# Editing a minibinder against a DUF4440 protein

An arginine on one of the target's helices offered a binder two kinds of chemistry: a charged tip for polar partners and a long hydrocarbon stem for nonpolar ones. Beyond it, a largely hydrophobic surface extended across strands and loops. The target was a DUF4440 domain-containing protein from Bacteria candidate phyla, and the binder was a helical protein of 78 residues. Every structure and binding outcome here was computed, and nothing was measured.

Target sequence: MKDEKWGEVLDRILTNFKVLSREQTKEGVSDIETLIFEAPIGKIKMVRTVKPVVLDKKIIGAHRRGKSAAQYEYIYSPDEKSSTLAVYREVGGEWEAVDADNLIK

Starting binder: NNEEEEDRRYTNQIVILAFLYRRASPSFREEIRAALQKLAREIGSRRFKRLFQRVIRDAPPEDRELLRALLDAILAAQ

Structure prediction before any mutation:
Amino acid sequence: MKDEKWGEVLDRILTNFKVLSREQTKEGVSDIETLIFEAPIGKIKMVRTVKPVVLDKKIIGAHRRGKSAAQYEYIYSPDEKSSTLAVYREVGGEWEAVDADNLIK
Amino acid sequence: NNEEEEDRRYTNQIVILAFLYRRASPSFREEIRAALQKLAREIGSRRFKRLFQRVIRDAPPEDRELLRALLDAILAAQ
């Protein structure tokens, strides 16, 4: 989901539903935004992850079968980003994924 | 005026529920449809249809067939 489209969705949620939580965190190179709100259908959690596009993957250490795993360094685009959105609903105190369409980005 | 503000609020609720609907599993879609049906009862089918049709018109072209089918199902249940 592009930044512009996410901003539009976010604005509509913030102005029309009770927002229970909004957090922004960073995990490695990824920026993660988590939004929890009350909808007529119950509590909804949306998790948006934005990370730079991987341009290349380099082997840093010795690669040997059966003895040690290869170590990698990722080369990231300075400008290109990729993003994902995951949607959950609360059922019995647990978050259940509601996205049926993991094949379309 | 107050009616325009209410229409904006109801339209925004429809937009967000439709956004969830297109992503949802079949069981969750049933719950979303029921919530939209409740809204149609609360504000009246004529007002609901008018607002929903505006949402369809403003939606991306690839979503319009799905949203029109959803609207038809909601109105048929009224």

The binder's first helix supplied most of the starting interface, running from the target's Arg12 and Phe17 toward its Leu85 and Asp99. A binder loop met the backbone of target Val98, and the second helix lay against target Ile41 and Arg89. Below, residues belong to the binder unless identified as the target's.

## 1. Positions 19, 20 and 23

The first design put leucine in place of Phe19 and tyrosine in place of both Leu20 and Arg23. It was predicted to bind far worse than the start. On the first helix, Phe19 and Leu20 had covered hydrophobic target residues, including Met46 and Ile44, while Arg23 had formed a salt bridge with target Asp99. The edited binder could not be placed reliably, and no single edit could be blamed. The starting design was kept.

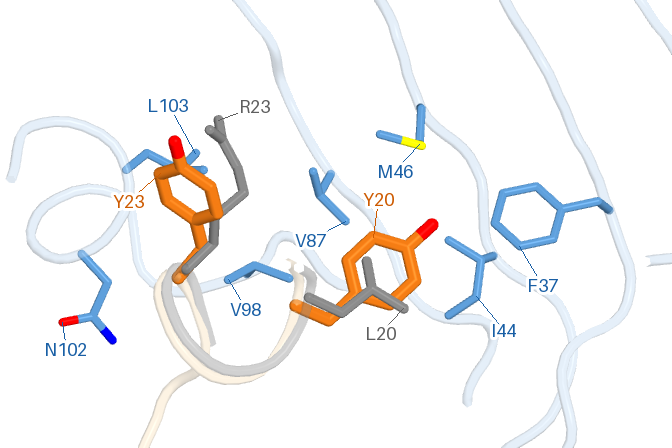
Tyrosine in place of Leu20 and Arg23, with old side chains gray, new ones orange, and target residues, including Ile44, Met46 and Val87, blue. Dashes in these pictures mark polar contacts in a single prediction; the text counts only contacts that most of the models share.

## 2. Position 19

Leucine in place of Phe19, this time alone, improved predicted binding. The aromatic ring had touched target Met1, Val9, Met46 and Leu85, whereas leucine rested only against Val9. A smaller hydrophobic side chain may have fitted more comfortably, although the contacts alone did not explain the gain. This became the best design so far, and it cast suspicion on the tyrosines in design 1.

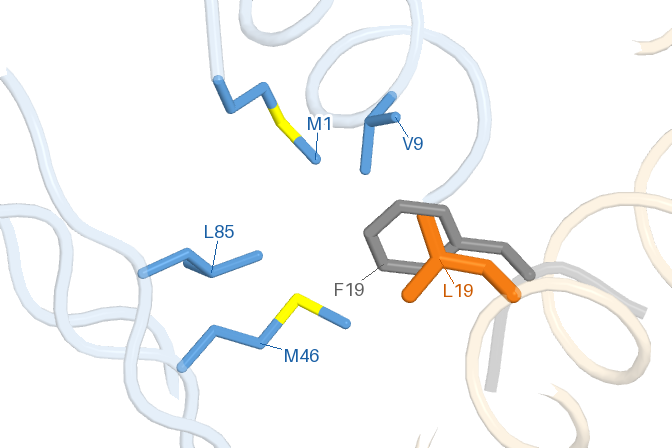
Leucine in place of Phe19, with target Met1, Val9, Met46 and Leu85.

## 3. Position 15

With glutamate in place of Val15, the design was predicted to bind worse. Valine had leaned from the first helix against target Arg12, and glutamate preserved that contact while adding a salt bridge. A charged group must shed some water to enter an interface, and the new pairing perhaps failed to repay that cost. Val15 stayed.

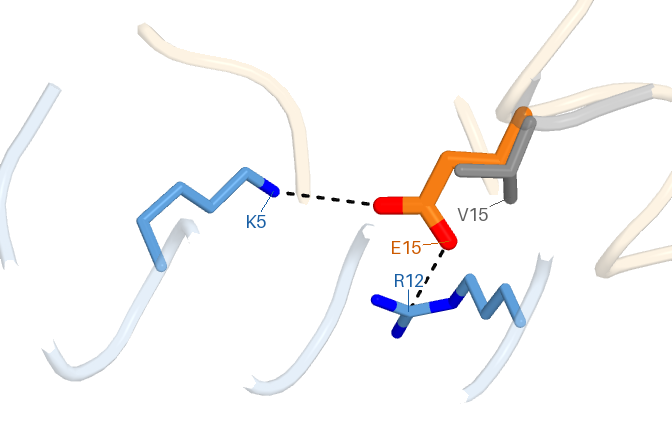
Glutamate in place of Val15, with target Lys5 and Arg12.

## 4. Position 23

Serine in place of Arg23 sharply reduced predicted binding. From the end of the first helix, arginine had lain against target Val87 and hydrogen-bonded to the backbone of target Leu85. With serine, no dependable arrangement of the complex emerged. Such a short side chain probably could not reach across to that strand, and the edit was dropped.

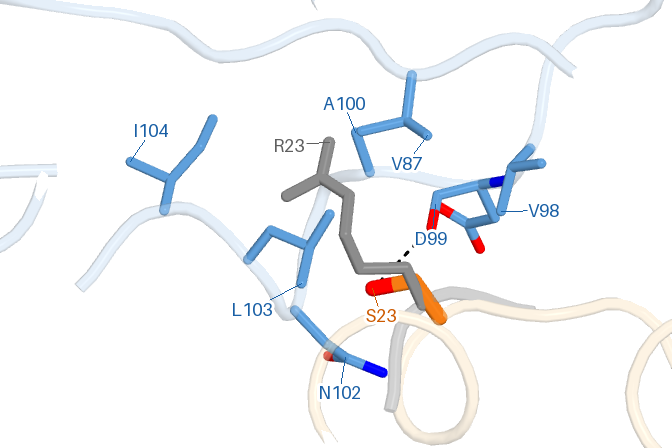
Serine in place of Arg23, with target residues including Val87, Val98 and Asp99.

## 5. Position 11

Valine in place of Thr11 was predicted to boost binding. This first-helix threonine had made no consistent contact, and valine only grazed target Arg12, so the interface offered little explanation. Exchanging a hydroxyl for a methyl group may have suited the helix or its local packing. Val11 joined Leu19 in the best design so far.

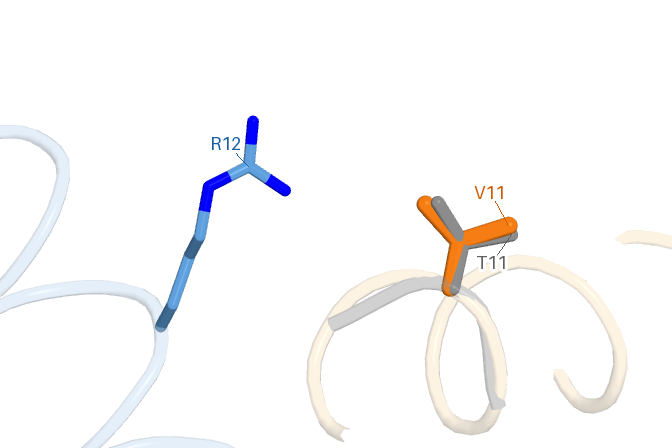
Valine in place of Thr11, with target Arg12.

## 6. Positions 13, 23 and 28

This design combined asparagine in place of Gln13, tyrosine in place of Arg23 and glutamate in place of Phe28. Predicted binding fell steeply. Gln13 had rested on target Phe17, Arg23 had bonded to target Leu85, Asp99 and Ala100, and Phe28 had covered target Ile41, Arg89 and Val98.

The new complex was too uncertain to interpret. Tyrosine at position 23 had again accompanied a large loss, but a charge at position 28, beside nonpolar target residues, was also a plausible cause. None of the edits was kept.

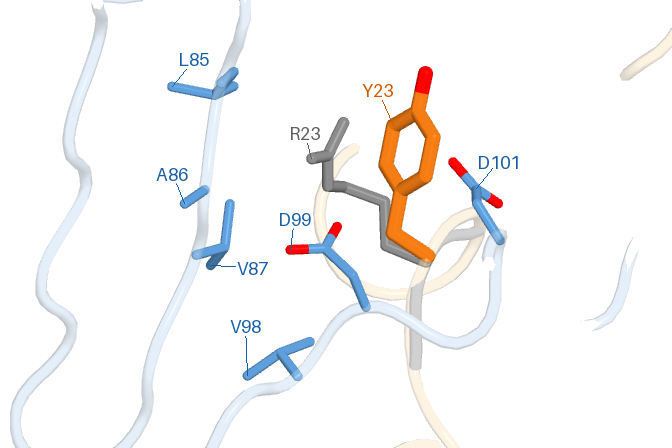
Tyrosine in place of Arg23, overlaid on the earlier design's pose, with target residues including Leu85, Val87 and Asp99.

## 7. Position 32

Tryptophan in place of Ile32 was predicted to diminish binding greatly. Isoleucine, on the second helix, had only brushed target Ile41, and the tryptophan design found no convincing position on the target. Light contact need not mean spare room, and the large double ring may have crowded the target loop. Ile32 remained.

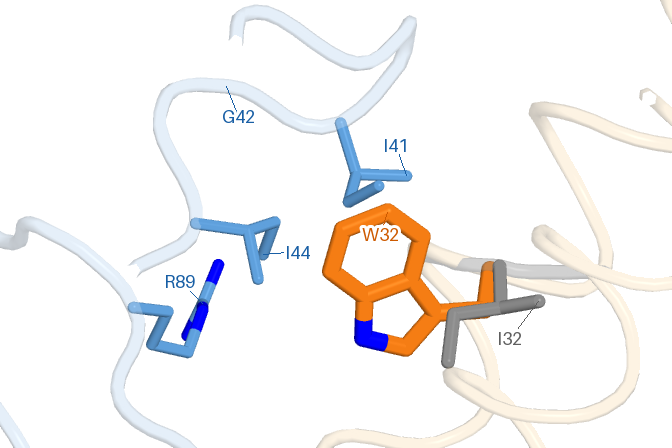
Tryptophan in place of Ile32, superimposed on the earlier design's pose, with target Ile41, Gly42, Ile44 and Arg89.

## 8. Positions 9, 12 and 35

Serine in place of Arg9 came with tryptophan in place of both Asn12 and Ala35, and the design was predicted to bind much worse. Asn12 had hydrogen-bonded to target Arg12 and lain against target Asn16. Arg9 had skimmed that same asparagine, and Ala35 had lightly met target Pro40 and Ile41. Added bulk or the removal of a polar partner for target Arg12 could have been responsible, but there was no trustworthy placement to examine. All three edits were discarded.

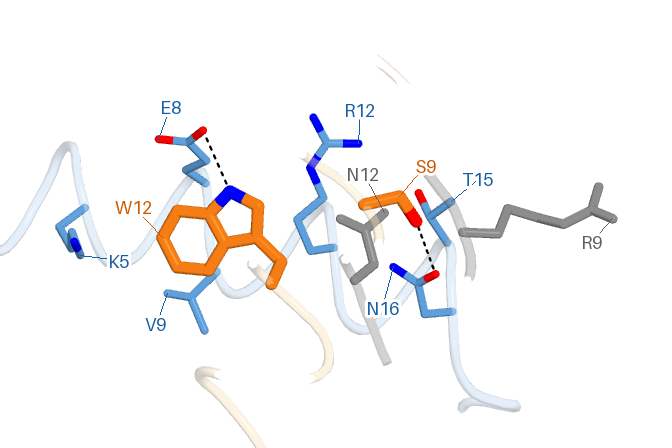
Tryptophan in place of Asn12 and serine in place of Arg9, with target residues including Arg12, Thr15 and Asn16.

## 9. Positions 13 and 25

Threonine in place of Gln13, together with asparagine in place of Ser25, improved predicted binding. Thr13 kept the contact with target Phe17 and added a hydrogen bond to target Asn16. In the loop, Ser25 had been only loosely in touch with target Val98 and Ala100, whereas Asn25 bonded to the backbone of that valine through both its side chain and its own backbone. Ile32 also settled against target Ile41.

The new bonds plausibly steadied both ends of the interface, though their contributions could not be separated. Both edits were carried forward.

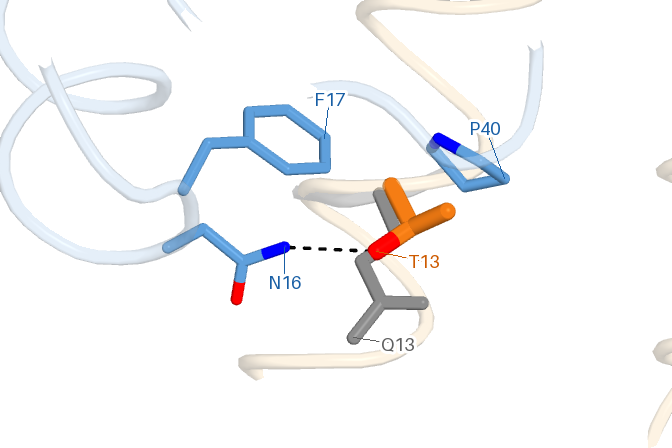
Threonine in place of Gln13, with target Asn16, Phe17 and Pro40.

## 10. Positions 20, 28 and 31

Next came isoleucine in place of Leu20, valine in place of Phe28 and aspartate in place of Glu31. The design was predicted to bind better. Position 20 shifted its contact from target Ile44 to target Met46. Val28 still touched target Val98 but gave up the ring's contacts with target Ile41 and Arg89, while Asp31 preserved the salt bridge to that arginine.

Asn25 also gained a hydrogen bond to the backbone of target Ala97. Shorter side chains on the second helix may have let the binder seat more snugly, but no edit was tested alone. All three entered the best design so far.

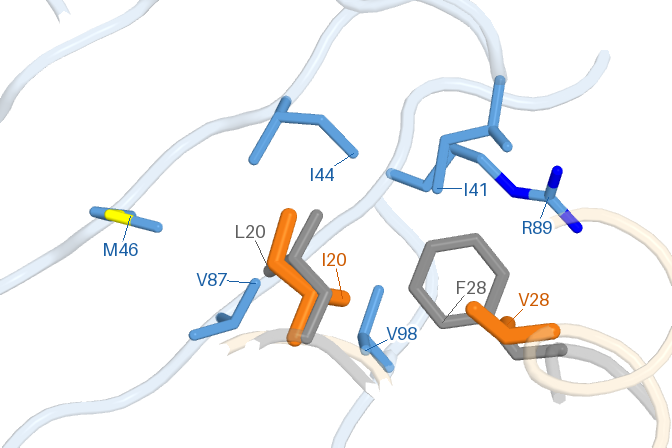
Valine in place of Phe28 and isoleucine in place of Leu20, with target residues including Ile44, Met46, Arg89 and Val98.

## 11. Position 23

Methionine in place of Arg23 left predicted binding about the same. Arginine's bonds to target Leu85, Asp99 and Ala100 disappeared, as did the bond from Asn25 to target Ala97. In exchange, both Met23 and Ile20 nestled against target Val87 and Val98, and Leu17 reached target Ile41.

Nonpolar packing apparently compensated for the lost polar bonds. Set beside the serine result, this suggested that a long, flexible side chain mattered more here than charge. With no clear gain, Arg23 was retained.

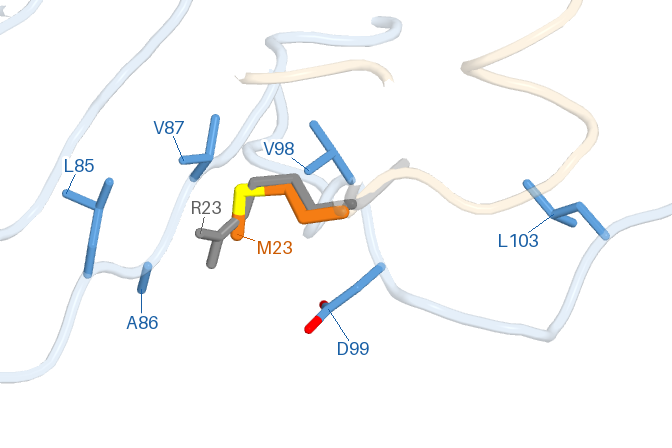
Methionine in place of Arg23, with target residues including Leu85, Val87, Val98 and Asp99.

## 12. Positions 15 and 23

Glutamine in place of Val15 and isoleucine in place of Arg23 greatly reduced predicted binding. Gln15 stayed against target Arg12 and added a hydrogen bond to it. Ile23 touched target Val87, Val98, Asp99 and Ile104 but lacked arginine's polar bonds, and Asn25 lost its bond to target Ala97.

Branched isoleucine may have adapted less well than methionine, or a polar residue at position 15 may have been costly, as glutamate had seemed to be. Neither edit was adopted.

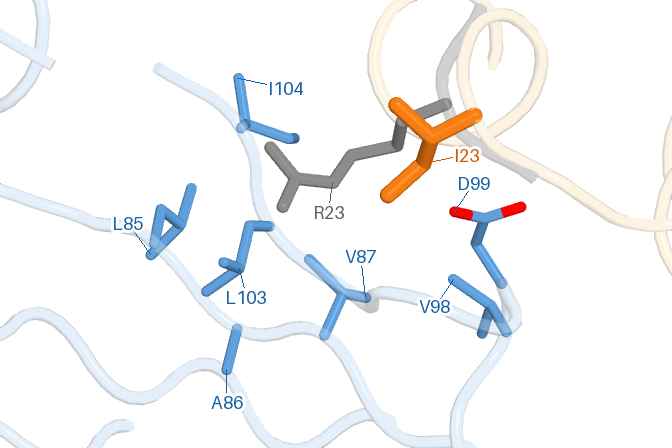
Isoleucine in place of Arg23, with target residues including Val87, Val98, Asp99 and Ile104.

## 13. Position 16

With aspartate in place of Ile16, the binder was predicted to bind far worse. Isoleucine had projected from the first helix among target Arg12, Ile13, Phe17 and Phe37. Aspartate formed a salt bridge with the arginine but no longer reached target Ile13 or Phe37. Asn12 also lost its hydrogen bond to target Arg12, and Leu19 parted from target Met1. The likely problem was a short, charged group in a hydrophobic pocket. Ile16 stayed.

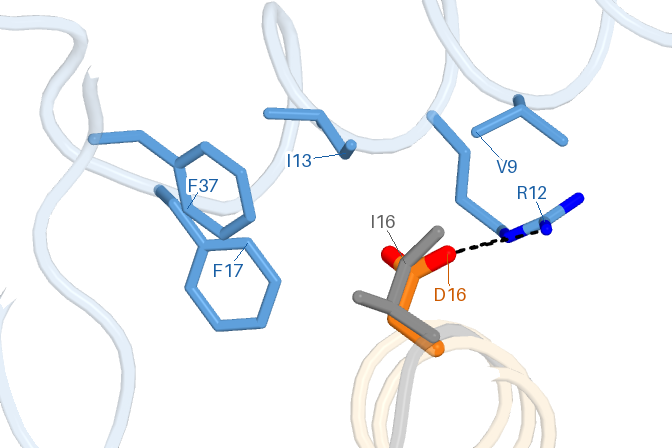
Aspartate in place of Ile16, with target Val9, Arg12, Ile13, Phe17 and Phe37.

## 14. Position 12

Predicted binding was essentially unchanged by aspartate in place of Asn12. The similarly shaped side chain still lay against target Arg12 and Asn16, and a salt bridge replaced the hydrogen bond to the arginine. Nearby, Thr13 lost contact with target Phe17. This already polar position seemed to accommodate a charge much more readily than position 16 had, though without benefit, so Asn12 was kept.

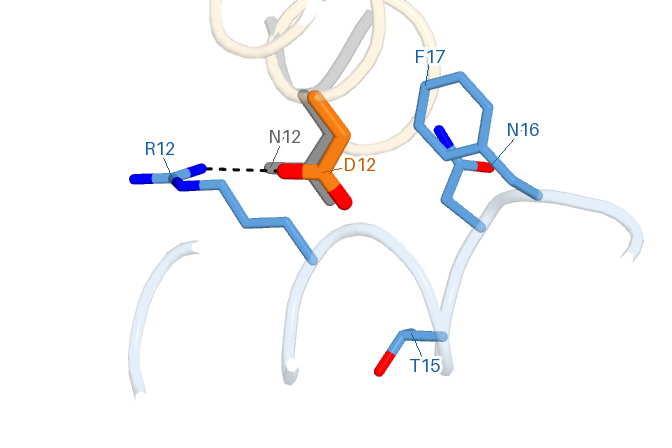
Aspartate in place of Asn12, with target Arg12, Thr15, Asn16 and Phe17.

## 15. Position 9

Lysine in place of Arg9 made little difference to predicted binding. Both residues hydrogen-bonded to target Asn16 through the binder's backbone, which probably explained why one long, positive side chain could stand in for another. Leu19 lost its contact with target Met1 at no evident cost. The best design so far retained Arg9.

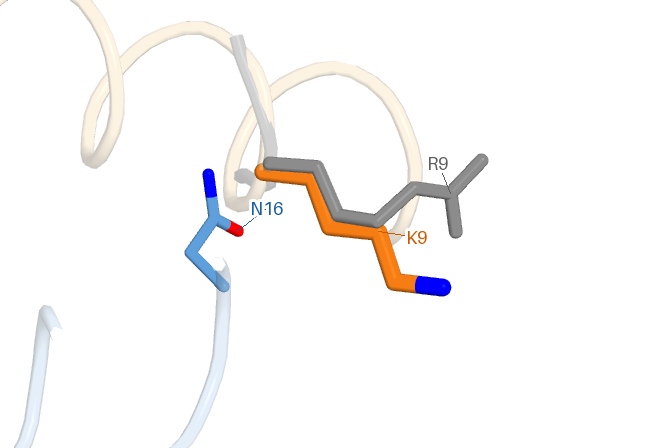
Lysine in place of Arg9, with target Asn16.

## 16. Positions 9, 17 and 35

Glutamate in place of Arg9, tryptophan in place of Leu17 and valine in place of Ala35 were together predicted to diminish binding severely. Leu17 had touched target Pro40, and tryptophan spread across target Ala39, Pro40 and Ile41. Val35 also pressed on the proline, which alanine had only grazed.

Elsewhere, contacts fell away. Position 9 and Thr13 lost their hydrogen bonds to target Asn16, Thr13 left target Phe17, and Ile16 left target Phe37. Extra bulk against the target loop may have levered the first helix out of position, although the charge reversal could also have contributed. The edits were set aside.

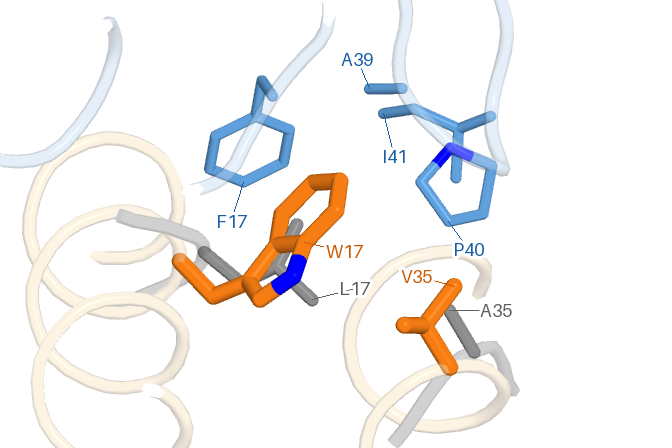
Tryptophan in place of Leu17 and valine in place of Ala35, with target Phe17, Ala39, Pro40 and Ile41.

## 17. Position 13

Valine in place of Thr13 was predicted to bind about equally well. It preserved threonine's branched shape and its contact with target Phe17, but had no hydroxyl to bond with target Asn16. The backbone bond from Arg9 to that asparagine vanished too. Compact packing therefore seemed able to serve here without those hydrogen bonds. Thr13 remained.

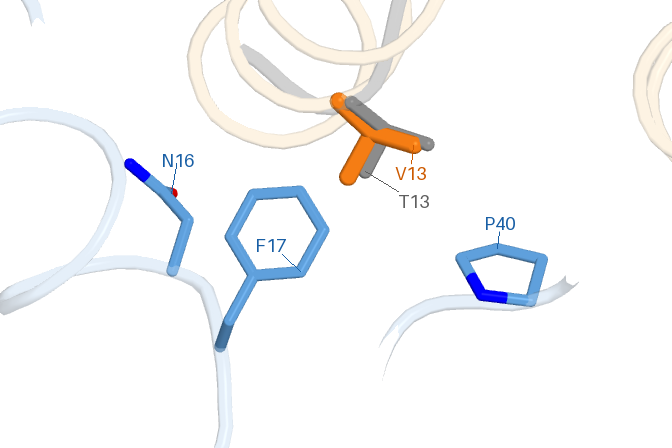
Valine in place of Thr13, with target Asn16, Phe17 and Pro40.

## 18. Position 25

With isoleucine in place of Asn25, predicted binding held roughly steady. Asparagine's side-chain bonds to the backbone of target Ala97 and Val98 gave way to packing against target Ala100. The bond between the loop's backbone and that of target Val98 survived, and together with the new packing it may have been enough to hold the loop. The edit was not carried forward.

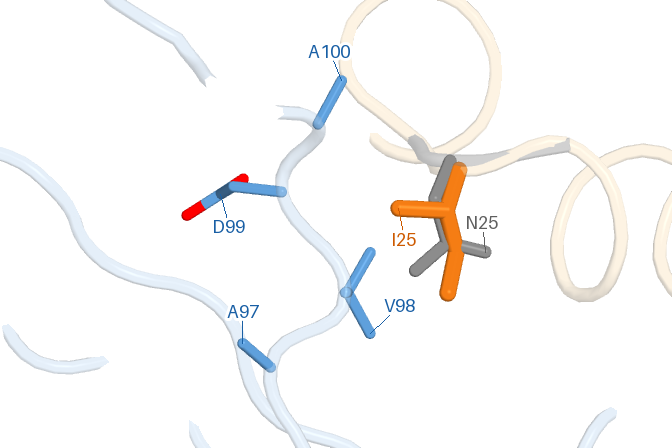
Isoleucine in place of Asn25, with target Ala97, Val98, Asp99 and Ala100.

## 19. Position 19

Methionine in place of Leu19 brought no appreciable change in predicted binding. Leucine had touched target Met1 and Val9, while methionine touched target Val9 and Met46. One hydrophobic contact appeared to substitute for another, consistent with a site that suited nonaromatic side chains of moderate size. Leu19 was kept.

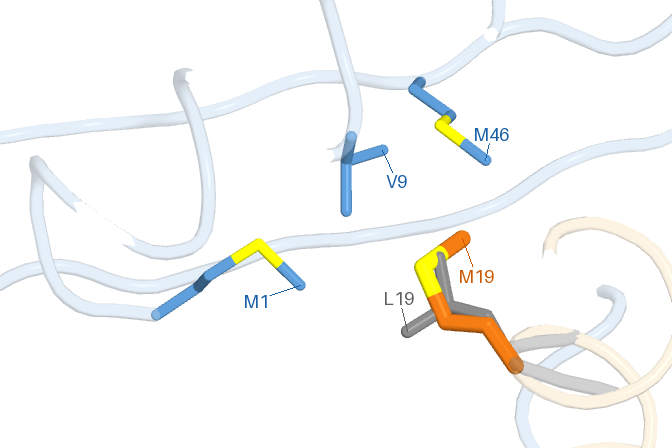
Methionine in place of Leu19, with target Met1, Val9 and Met46.

## The final design

The best design overall was design 10, which was predicted to bind far better than the start and had a confidently modelled interface. Its edits had introduced Val11, Thr13, Leu19, Ile20, Asn25, Val28 and Asp31.

Final binder: NNEEEEDRRYVNTIVILALIYRRANPSVREDIRAALQKLAREIGSRRFKRLFQRVIRDAPPEDRELLRALLDAILAAQ

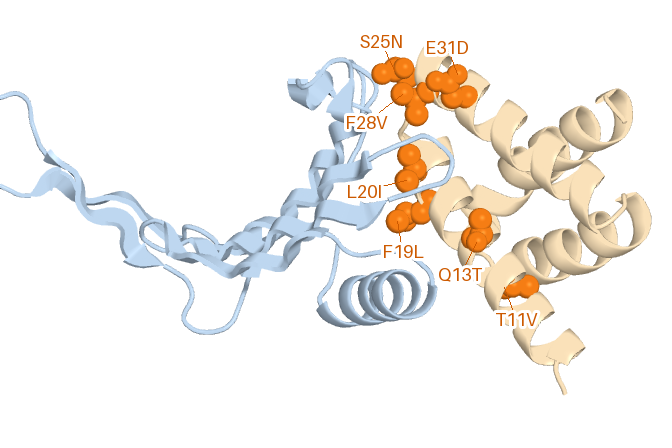
The whole final complex, with the target pale blue, the binder pale orange, and side chains that differ from the start as orange spheres.

## What this target wanted from a binder

The predictions favored a first helix with a face of moderately sized hydrophobic side chains. Ile16 sat among target Ile13, Phe17 and Phe37, leucine or methionine at position 19 met target Val9, and Ile20 met target Met46. Around target Arg12, they preferred valine at positions 11 and 15 and accepted asparagine or aspartate at position 12. A compact, branched residue suited position 13, beside target Phe17.

At position 23, the predictions favored a long, flexible side chain, arginine or methionine, that reached target Val87. The best-ranked designs also paired the backbone of position 25 with that of target Val98, set a small hydrophobic residue at position 28, and kept an acid at position 31 opposite target Arg89, although the last two were never tested separately.

The predictions argued against a very short residue at position 23 and against acids at positions 15 and 16, even when these formed salt bridges. Every design that added tryptophan or tyrosine was also predicted to bind far worse, though only at position 32 was such an edit tested alone.